The target is elongation factor P 2 from Chlamydia muridarum.

Target sequence: MVRVSTSEFRVGLRVEIDGQPYVILQNDFVKPGKGQAFNRIKVKNFLTGRVIEKTFKSGESIETADVREQQMRLLYTDQEGATFMDDETFEQELIFWDKLENIRQWLLEDTVYTLVRYNGDVISVEPPIFMELSIAETAPGVRGDTASGRVLKPATTNTGAKIMVPIFIEEGEVVKVDTRTGSYESRVSK

Starting binder: QPITREIFQQYLQLLRQLVQQERQGQVKEWYLEAMQEVLQDLYQNGDFSEFEDEEERRQWFQQLLQLLEEAQQLYRRRRRRRRRRRQ

This is the structural model for those sequences.
């Protein structure tokens, strides 16, 4: 456990408050004319996503949080969860569905994910920002060179994500998707 | 960017295809729900600055909504018939 004083606070620093991991989003140092200086910080909880504000007097110290990111490749899923492999160590790890529900629609075999660990335990799994996914189901496309990319229709991906695509996209086509928003980015050249 | 008459025509074409697909019993409920959200978003957030006459814009939406409603009605009839046959 490493402790840091208020003079070491910076945006991006991972700290432990009340036994939970946070990241500093904003750090405001206030030096009044008289009295003790202090830092007012905004922090985001890695476990809940909530943002709170904390004030620390100059010279106070708090513990850093051991938050690490690890790249791992999805091997397969089953009824318990998803098994990932570290391509550097070849170690495999089963992540249960309770950690994966928010990204279940983005799970694709042989894709590399970011596992976020706190004190060695996986607390979240993040998909790549962009994925190339095939369209599993959608309505027939509107053919012709006059079709606009501005009119969108519903579709599902091979991973089960429900997205909106231009009306000229047909089943079986591969598209680039922003996994943060579920938004169609572009058609992928075959 | 402004919604054009061409864009409305493309929505009409899409919805006409949806009705034909459901006449063949090929449309899933999630797709009908998603299309309803698409039309609601278009109505609420579309840029209709190219339509000087609100009556024309209203007539375009009326046509779109009628087609979606037709597809929804066909789906509900098909679902009721399937449920009765299995009971």
């Amino acid at each position: 456990m490493v402790r840091v004083s208020t003079s070491e606070f910076r945006v991006g620093l991972r700290v432990e408050i009340d036994g939970q991991p946070y990241v500093i989003l904003q750090n405001d140092f206030v030096k009044p004319g008289k009295g003790q200086a202090f830092n007012r910080i905004k922090v985001k909880n890695f476990l809940t996503g909530r943002v709170i504000e904390k004030t620390f007097k100059s010279g106070e110290s708090i513990e850093t949080a051991d938050v690490r990111e690890q790249q791992m490749r999805l091997l397969y899923t089953d009824q318990e969860g998803a098994t990932f492999m570290d391509d550097e160590t070849f170690e495999q790890e089963l992540i249960f569905w309770d950690k994966l529900e928010n990204i279940r629609q983005w799970l694709l075999e042989d894709t590399v994910y970011t596992l976020v660990r706190y004190n060695g335990d996986v607390i979240s799994v993040e998909p790549p920002i962009f994925m190339e996914l095939s369209i599993a189901e959608t309505a027939p496309g509107v053919r012709g060179d006059t079709a606009s990319g501005r009119v969108l229709k519903p579709a599902t991906t091979n991973t089960g994500a429900k997205i909106m695509v231009p009306i000229f996209i047909e089943e079986g086509e591969v598209v680039k998707v922003d996994t943060r928003t579920g938004s169609y980015e572009s058609r992928v050249s075959k | 960017q402004p919604i054009t008459r061409e864009i409305f025509q493309q929505y009409l074409q899409l919805l006409r295809q949806l009705v034909q697909q459901e006449r063949q019993g090929q449309v899933k409920e999630w797709y009908l729900e998603a299309m309803q959200e698409v039309l609601q978003d278009l109505y609420q957030n579309g840029d209709f600055s190219e339509f000087e006459d609100e009556e024309e814009r209203r007539q375009w939406f009326q046509q779109l909504l009628q087609l979606l409603e037709e597809a929804q009605q066909l789906y509900r009839r098909r679902r009721r018939r399937r449920r009765r046959r299995r009971q």

All structures and outcomes here were computed rather than measured, with each effect judged by comparing predicted interfaces.

The first candidate combined Q1G and Q17A and was predicted to bind more tightly than the starting design. At the binder's N-terminus, glycine kept the hydrogen bond to the target's Arg150, which used only the backbone. In helix 1, Gln17 had grazed the target loop from Pro140 to Val142, whereas alanine made no steady contact. Binder Tyr31 also gained hydrogen bonds to the backbone of target Ala139 and Pro154, so the benefit may have been indirect. Neither mutation was tested alone, and both entered the baseline.

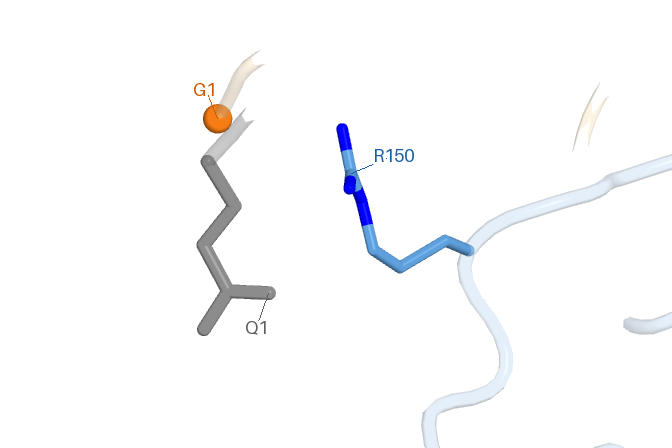
Q1G beside target Arg150, with the old side chain in gray, the new one in orange and target residues in blue. These views use one predicted model apiece and draw its polar contacts as dashes; a bond that most other predictions lack is treated as absent in the text.

P2L, in the N-terminal loop, left predicted affinity about the same. Leucine made the same backbone hydrogen bond to target Arg150 as proline, although binder Gly1 lost its own. The baseline kept Pro2.

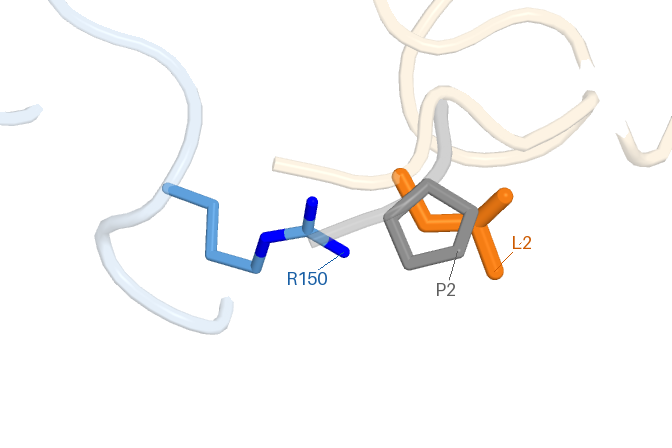
P2L beside target Arg150.

With I7E and V38N together, predicted affinity fell, and both were dropped. In helix 1, Ile7 had rested against target Arg150 and Val151; glutamate kept the Val151 contact, formed a salt bridge with Arg150 and hydrogen-bonded to Ser148. In helix 2, Val38 had touched target Pro154 and Met164, while asparagine kept only Met164 and bonded to the backbone of Leu152. Binder Leu14 also lost target Ile167. The new polar bonds may not have repaid the lost nonpolar contact.

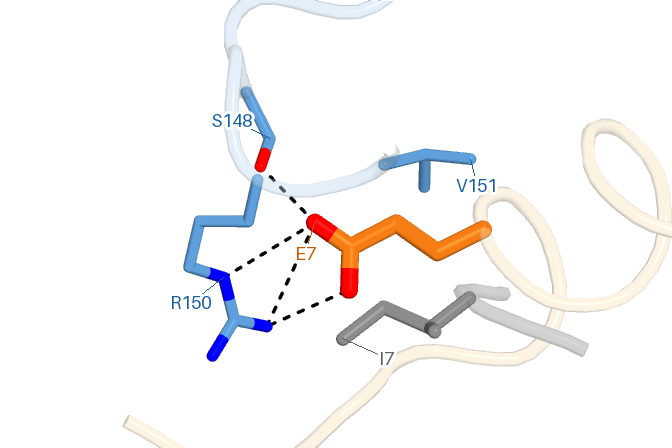
I7E with target Ser148, Arg150 and Val151.

Y31W, in helix 2, was favored by the calculation and joined the baseline. Tryptophan lay against target Thr138, Ala139 and Pro154 as tyrosine had, but gave up the hydrogen bonds to them. Its broader ring probably covered this largely nonpolar patch better. Nearby contacts shifted too: binder Leu18 reached target Pro140 and binder Ala34 reached Met164, while binder Trp30 lost Thr156, and Met35 and Val38 drew away from Pro154.

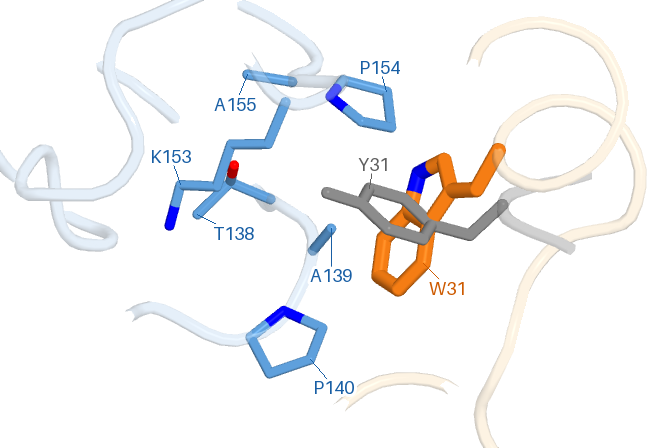
Y31W among target Thr138, Ala139, Pro140 and Pro154.

The candidate carrying W30S and Q40E, both in helix 2, was predicted to bind more weakly and was set aside. Trp30 had spanned target Pro154, Ala155 and Lys162, but serine reached only Lys162. Position 40 had no steady target contact as either residue. Losing the large aromatic surface was the likelier cause, though the two mutations were not separated.

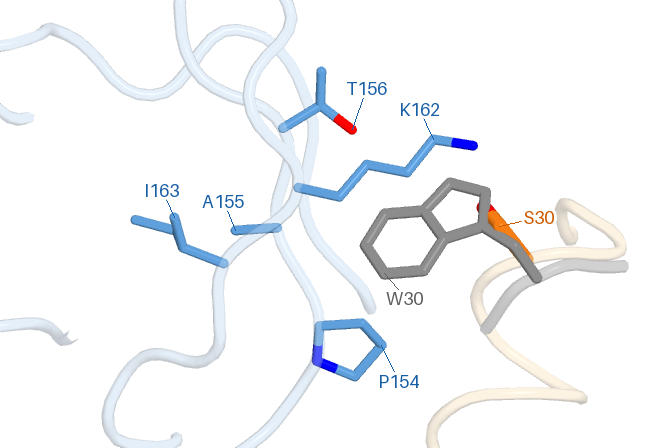
W30S with target Pro154, Ala155 and Lys162.

V38L made no appreciable difference to predicted binding. Valine had only brushed target Met164, whereas the longer leucine settled against Leu152, and binder Met35 regained target Pro154. These extra nonpolar contacts brought no evident benefit, and Val38 stayed.

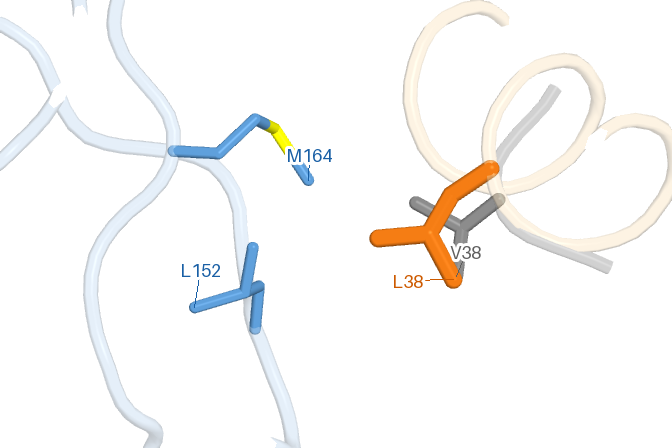
V38L with target Leu152 and Met164.

Predicted affinity held level with K28R and A34V, so neither was adopted. In the loop between helices 1 and 2, arginine preserved the positive charge and the salt bridge that Lys28 had made with target Glu137. In helix 2, Ala34 had touched target Pro154 and Met164, while valine touched only Met164.

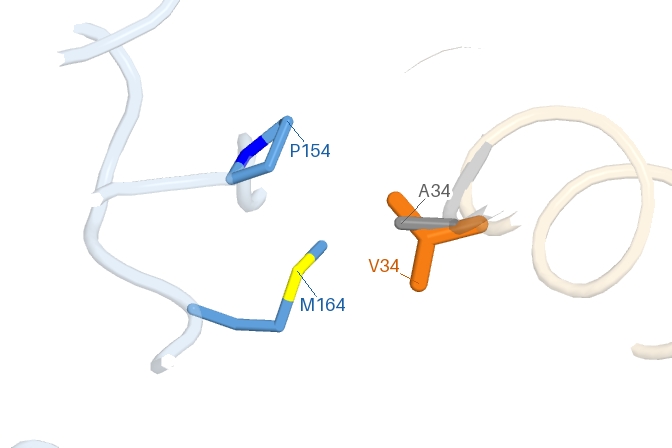
A34V with target Pro154 and Met164.

The calculation disfavored L14Y with L18V, both in helix 1, and the baseline stood. Tyrosine kept Leu14's contacts with target Lys153 and Ile167 and added Ala139, while the shorter valine lost Leu18's contact with Pro140. Binder Ala17, which touched Pro140 in the baseline, lost it too, and binder Ala34 left Met164, although binder Met35 gained Pro154. The bulky tyrosine may have shifted the helices, but the cost could not be assigned to either mutation.

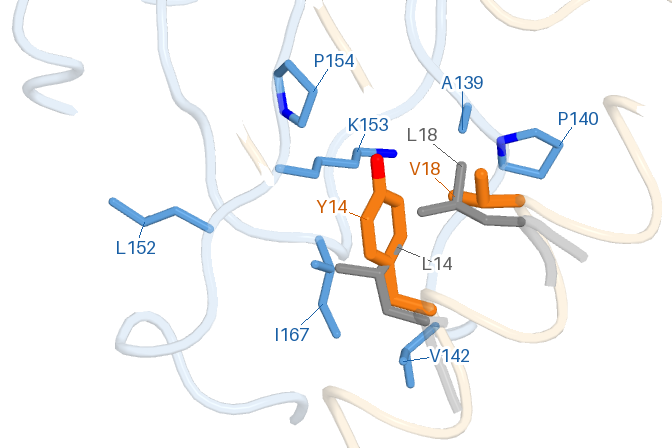
L14Y and L18V with target Ala139, Pro140, Lys153 and Ile167.

G1S with Q10L was predicted to bind about as tightly as the baseline, which was retained. Serine kept the backbone bond to target Arg150. In helix 1, leucine preserved Gln10's contacts with target Val151 and Ile167 but could not make its hydrogen bond to the Thr146 backbone. That bond therefore appeared dispensable.

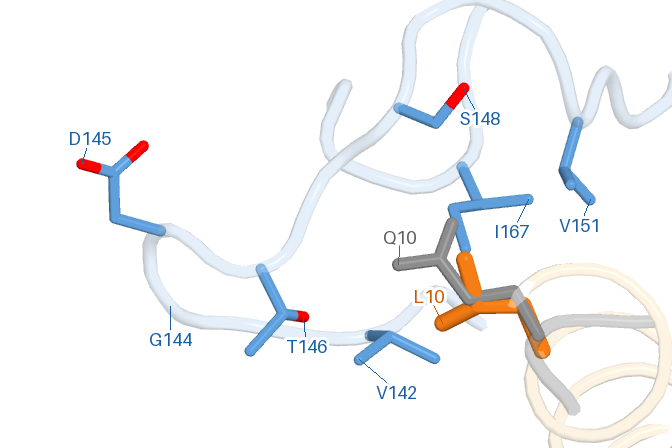
Q10L with target Thr146, Val151 and Ile167.

I7E returned alongside E70Q, with no real change in predicted affinity, and neither was kept. Where isoleucine had touched only target Arg150, glutamate again made the salt bridge, the bond to Ser148 and the Val151 contact. Position 70, in helix 3, stayed clear of the target. This pointed to V38N as the likelier liability in the earlier pairing, although the baseline had since changed.

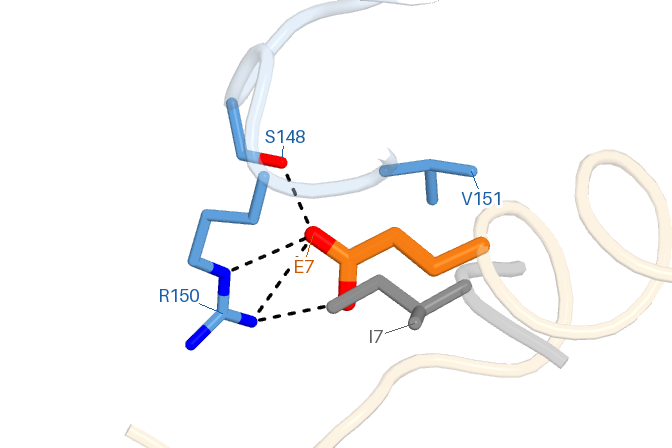
I7E with target Ser148, Arg150 and Val151.

Predicted affinity fell sharply with L14T and M35D, and the candidate was discarded. Leu14 had lain against target Lys153 and Ile167, and Met35, in helix 2, had lightly touched Leu152 and Pro154. The mutant could not be placed reliably on the target, so its contacts were unknown. Putting a small polar residue and a charge in place of two hydrophobic side chains could have disrupted the interface or the binder's own fold.

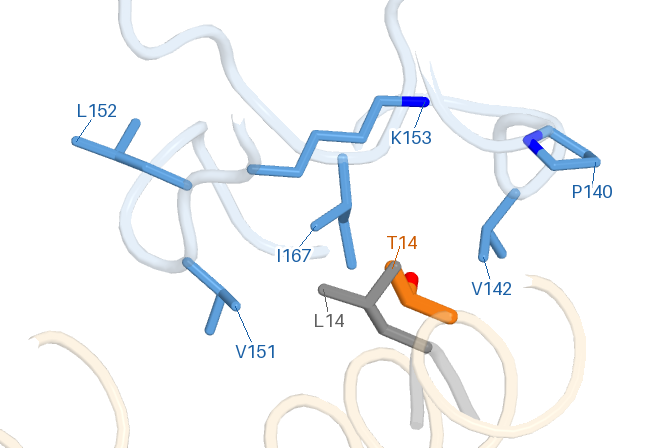
L14T with target Lys153, Ile167 and neighboring residues.

A17V with L18P was neither favored nor disfavored by the calculation, and the baseline remained. Valine kept Ala17's contact with target Pro140, while proline, which tends to distort helices, lost Leu18's. Binder Gln10, Gln13 and Gln21 lost target Ile167, Val142 and Pro140, respectively. Perhaps in compensation, binder Gln26 reached Pro140, Val27 reached Ala139 and Trp30 hydrogen-bonded to Glu137. Leu18's contact thus seemed replaceable, casting more suspicion on L14Y in the earlier pair.

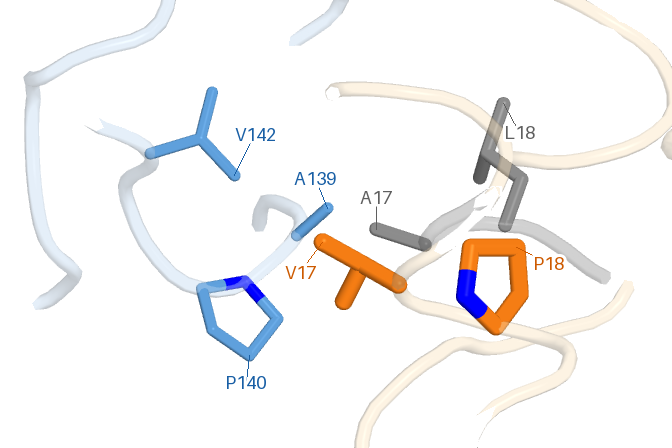
A17V and L18P with target Ala139, Pro140 and Val142.

A34Y alone was predicted to bind more weakly and was not retained. Tyrosine touched target Pro154 and Met164 just as alanine had, so the contacts did not explain the decline. Since valine had been tolerated, the site may have had room for a small branch but not an aromatic ring.

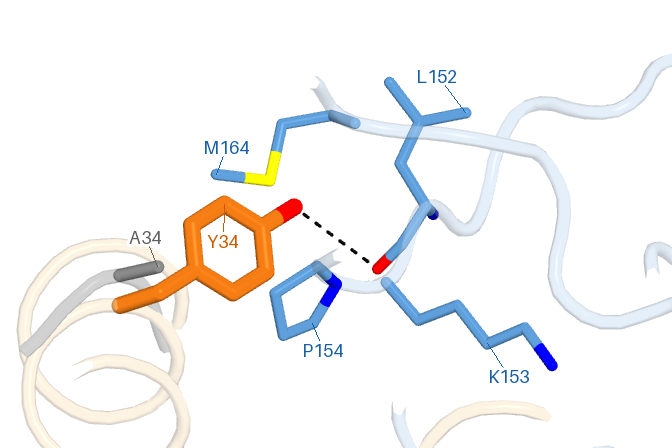
A34Y with target Pro154 and Met164.

P2S with A34N also lowered predicted affinity, leaving the baseline in place. Serine kept Pro2's backbone bond to target Arg150, while asparagine held Met164 but lost Ala34's contact with Pro154. Valine had lost that same contact without apparent penalty, so a polar amide on a nonpolar patch was the more plausible problem. A contribution from P2S could not be excluded.

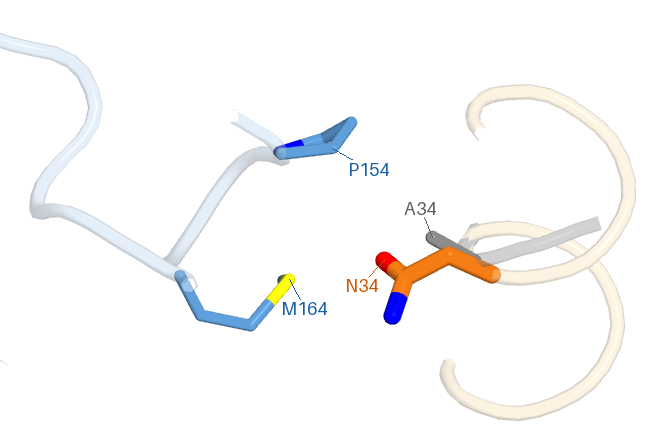
A34N with target Pro154 and Met164.

Q10N and K28Y left predicted binding essentially unchanged and were not carried forward. The shorter asparagine kept Gln10's contacts with target Val151 and Ile167 but lost the bond to Thr146. Tyrosine stayed against target Glu137, replacing Lys28's salt bridge with a hydrogen bond, which suggested that the positive charge was not essential.

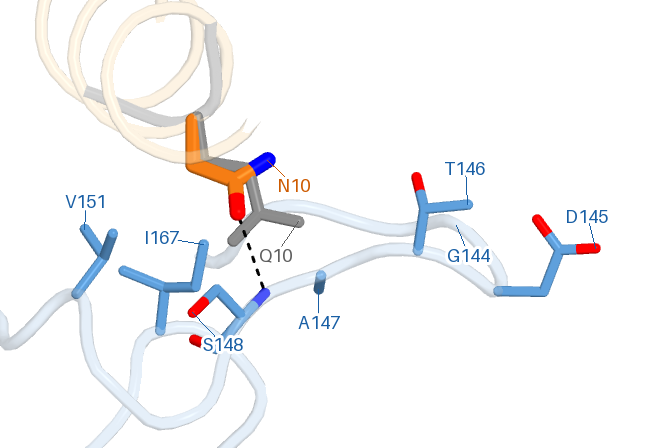
Q10N with target Thr146, Val151 and Ile167.

The best design carried Q1G, Q17A and Y31W. It was predicted to bind far more tightly than the starting binder, and its interface was modelled with confidence.

Final binder: GPITREIFQQYLQLLRALVQQERQGQVKEWWLEAMQEVLQDLYQNGDFSEFEDEEERRQWFQQLLQLLEEAQQLYRRRRRRRRRRRQ

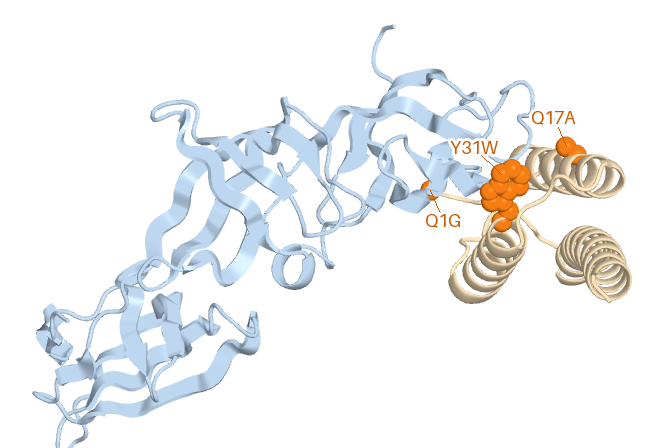
The final complex, with the target in pale blue, the binder in pale orange and side chains that differ from the start as orange spheres.

Overall, the predictions favored a binder that covered the target's surface around Pro154 with well-fitted nonpolar side chains. Tryptophan at binder position 31, against target Thr138, Ala139 and Pro154, was the only mutation shown to help on its own. The calculations also supported keeping Trp30 across target Pro154, Ala155 and Lys162, a small nonpolar residue at 34 beside Met164, and leucine at 14 against Lys153 and Ile167, though the evidence for 30 and 14 came from paired mutations. Gly1 and Ala17 were favored together.

The edges were more permissive. Binder positions 1 and 2 held target Arg150 through their backbone, and positions 7, 10 and 28 accepted quite different side chains, with no predicted gain from an added salt bridge at 7. The predictions argued against an aromatic ring at 34 and, less directly, against tyrosine at 14, serine at 30 and asparagine at 34 or 38. Most strongly disfavored was replacing Leu14 and Met35 together with polar or charged residues.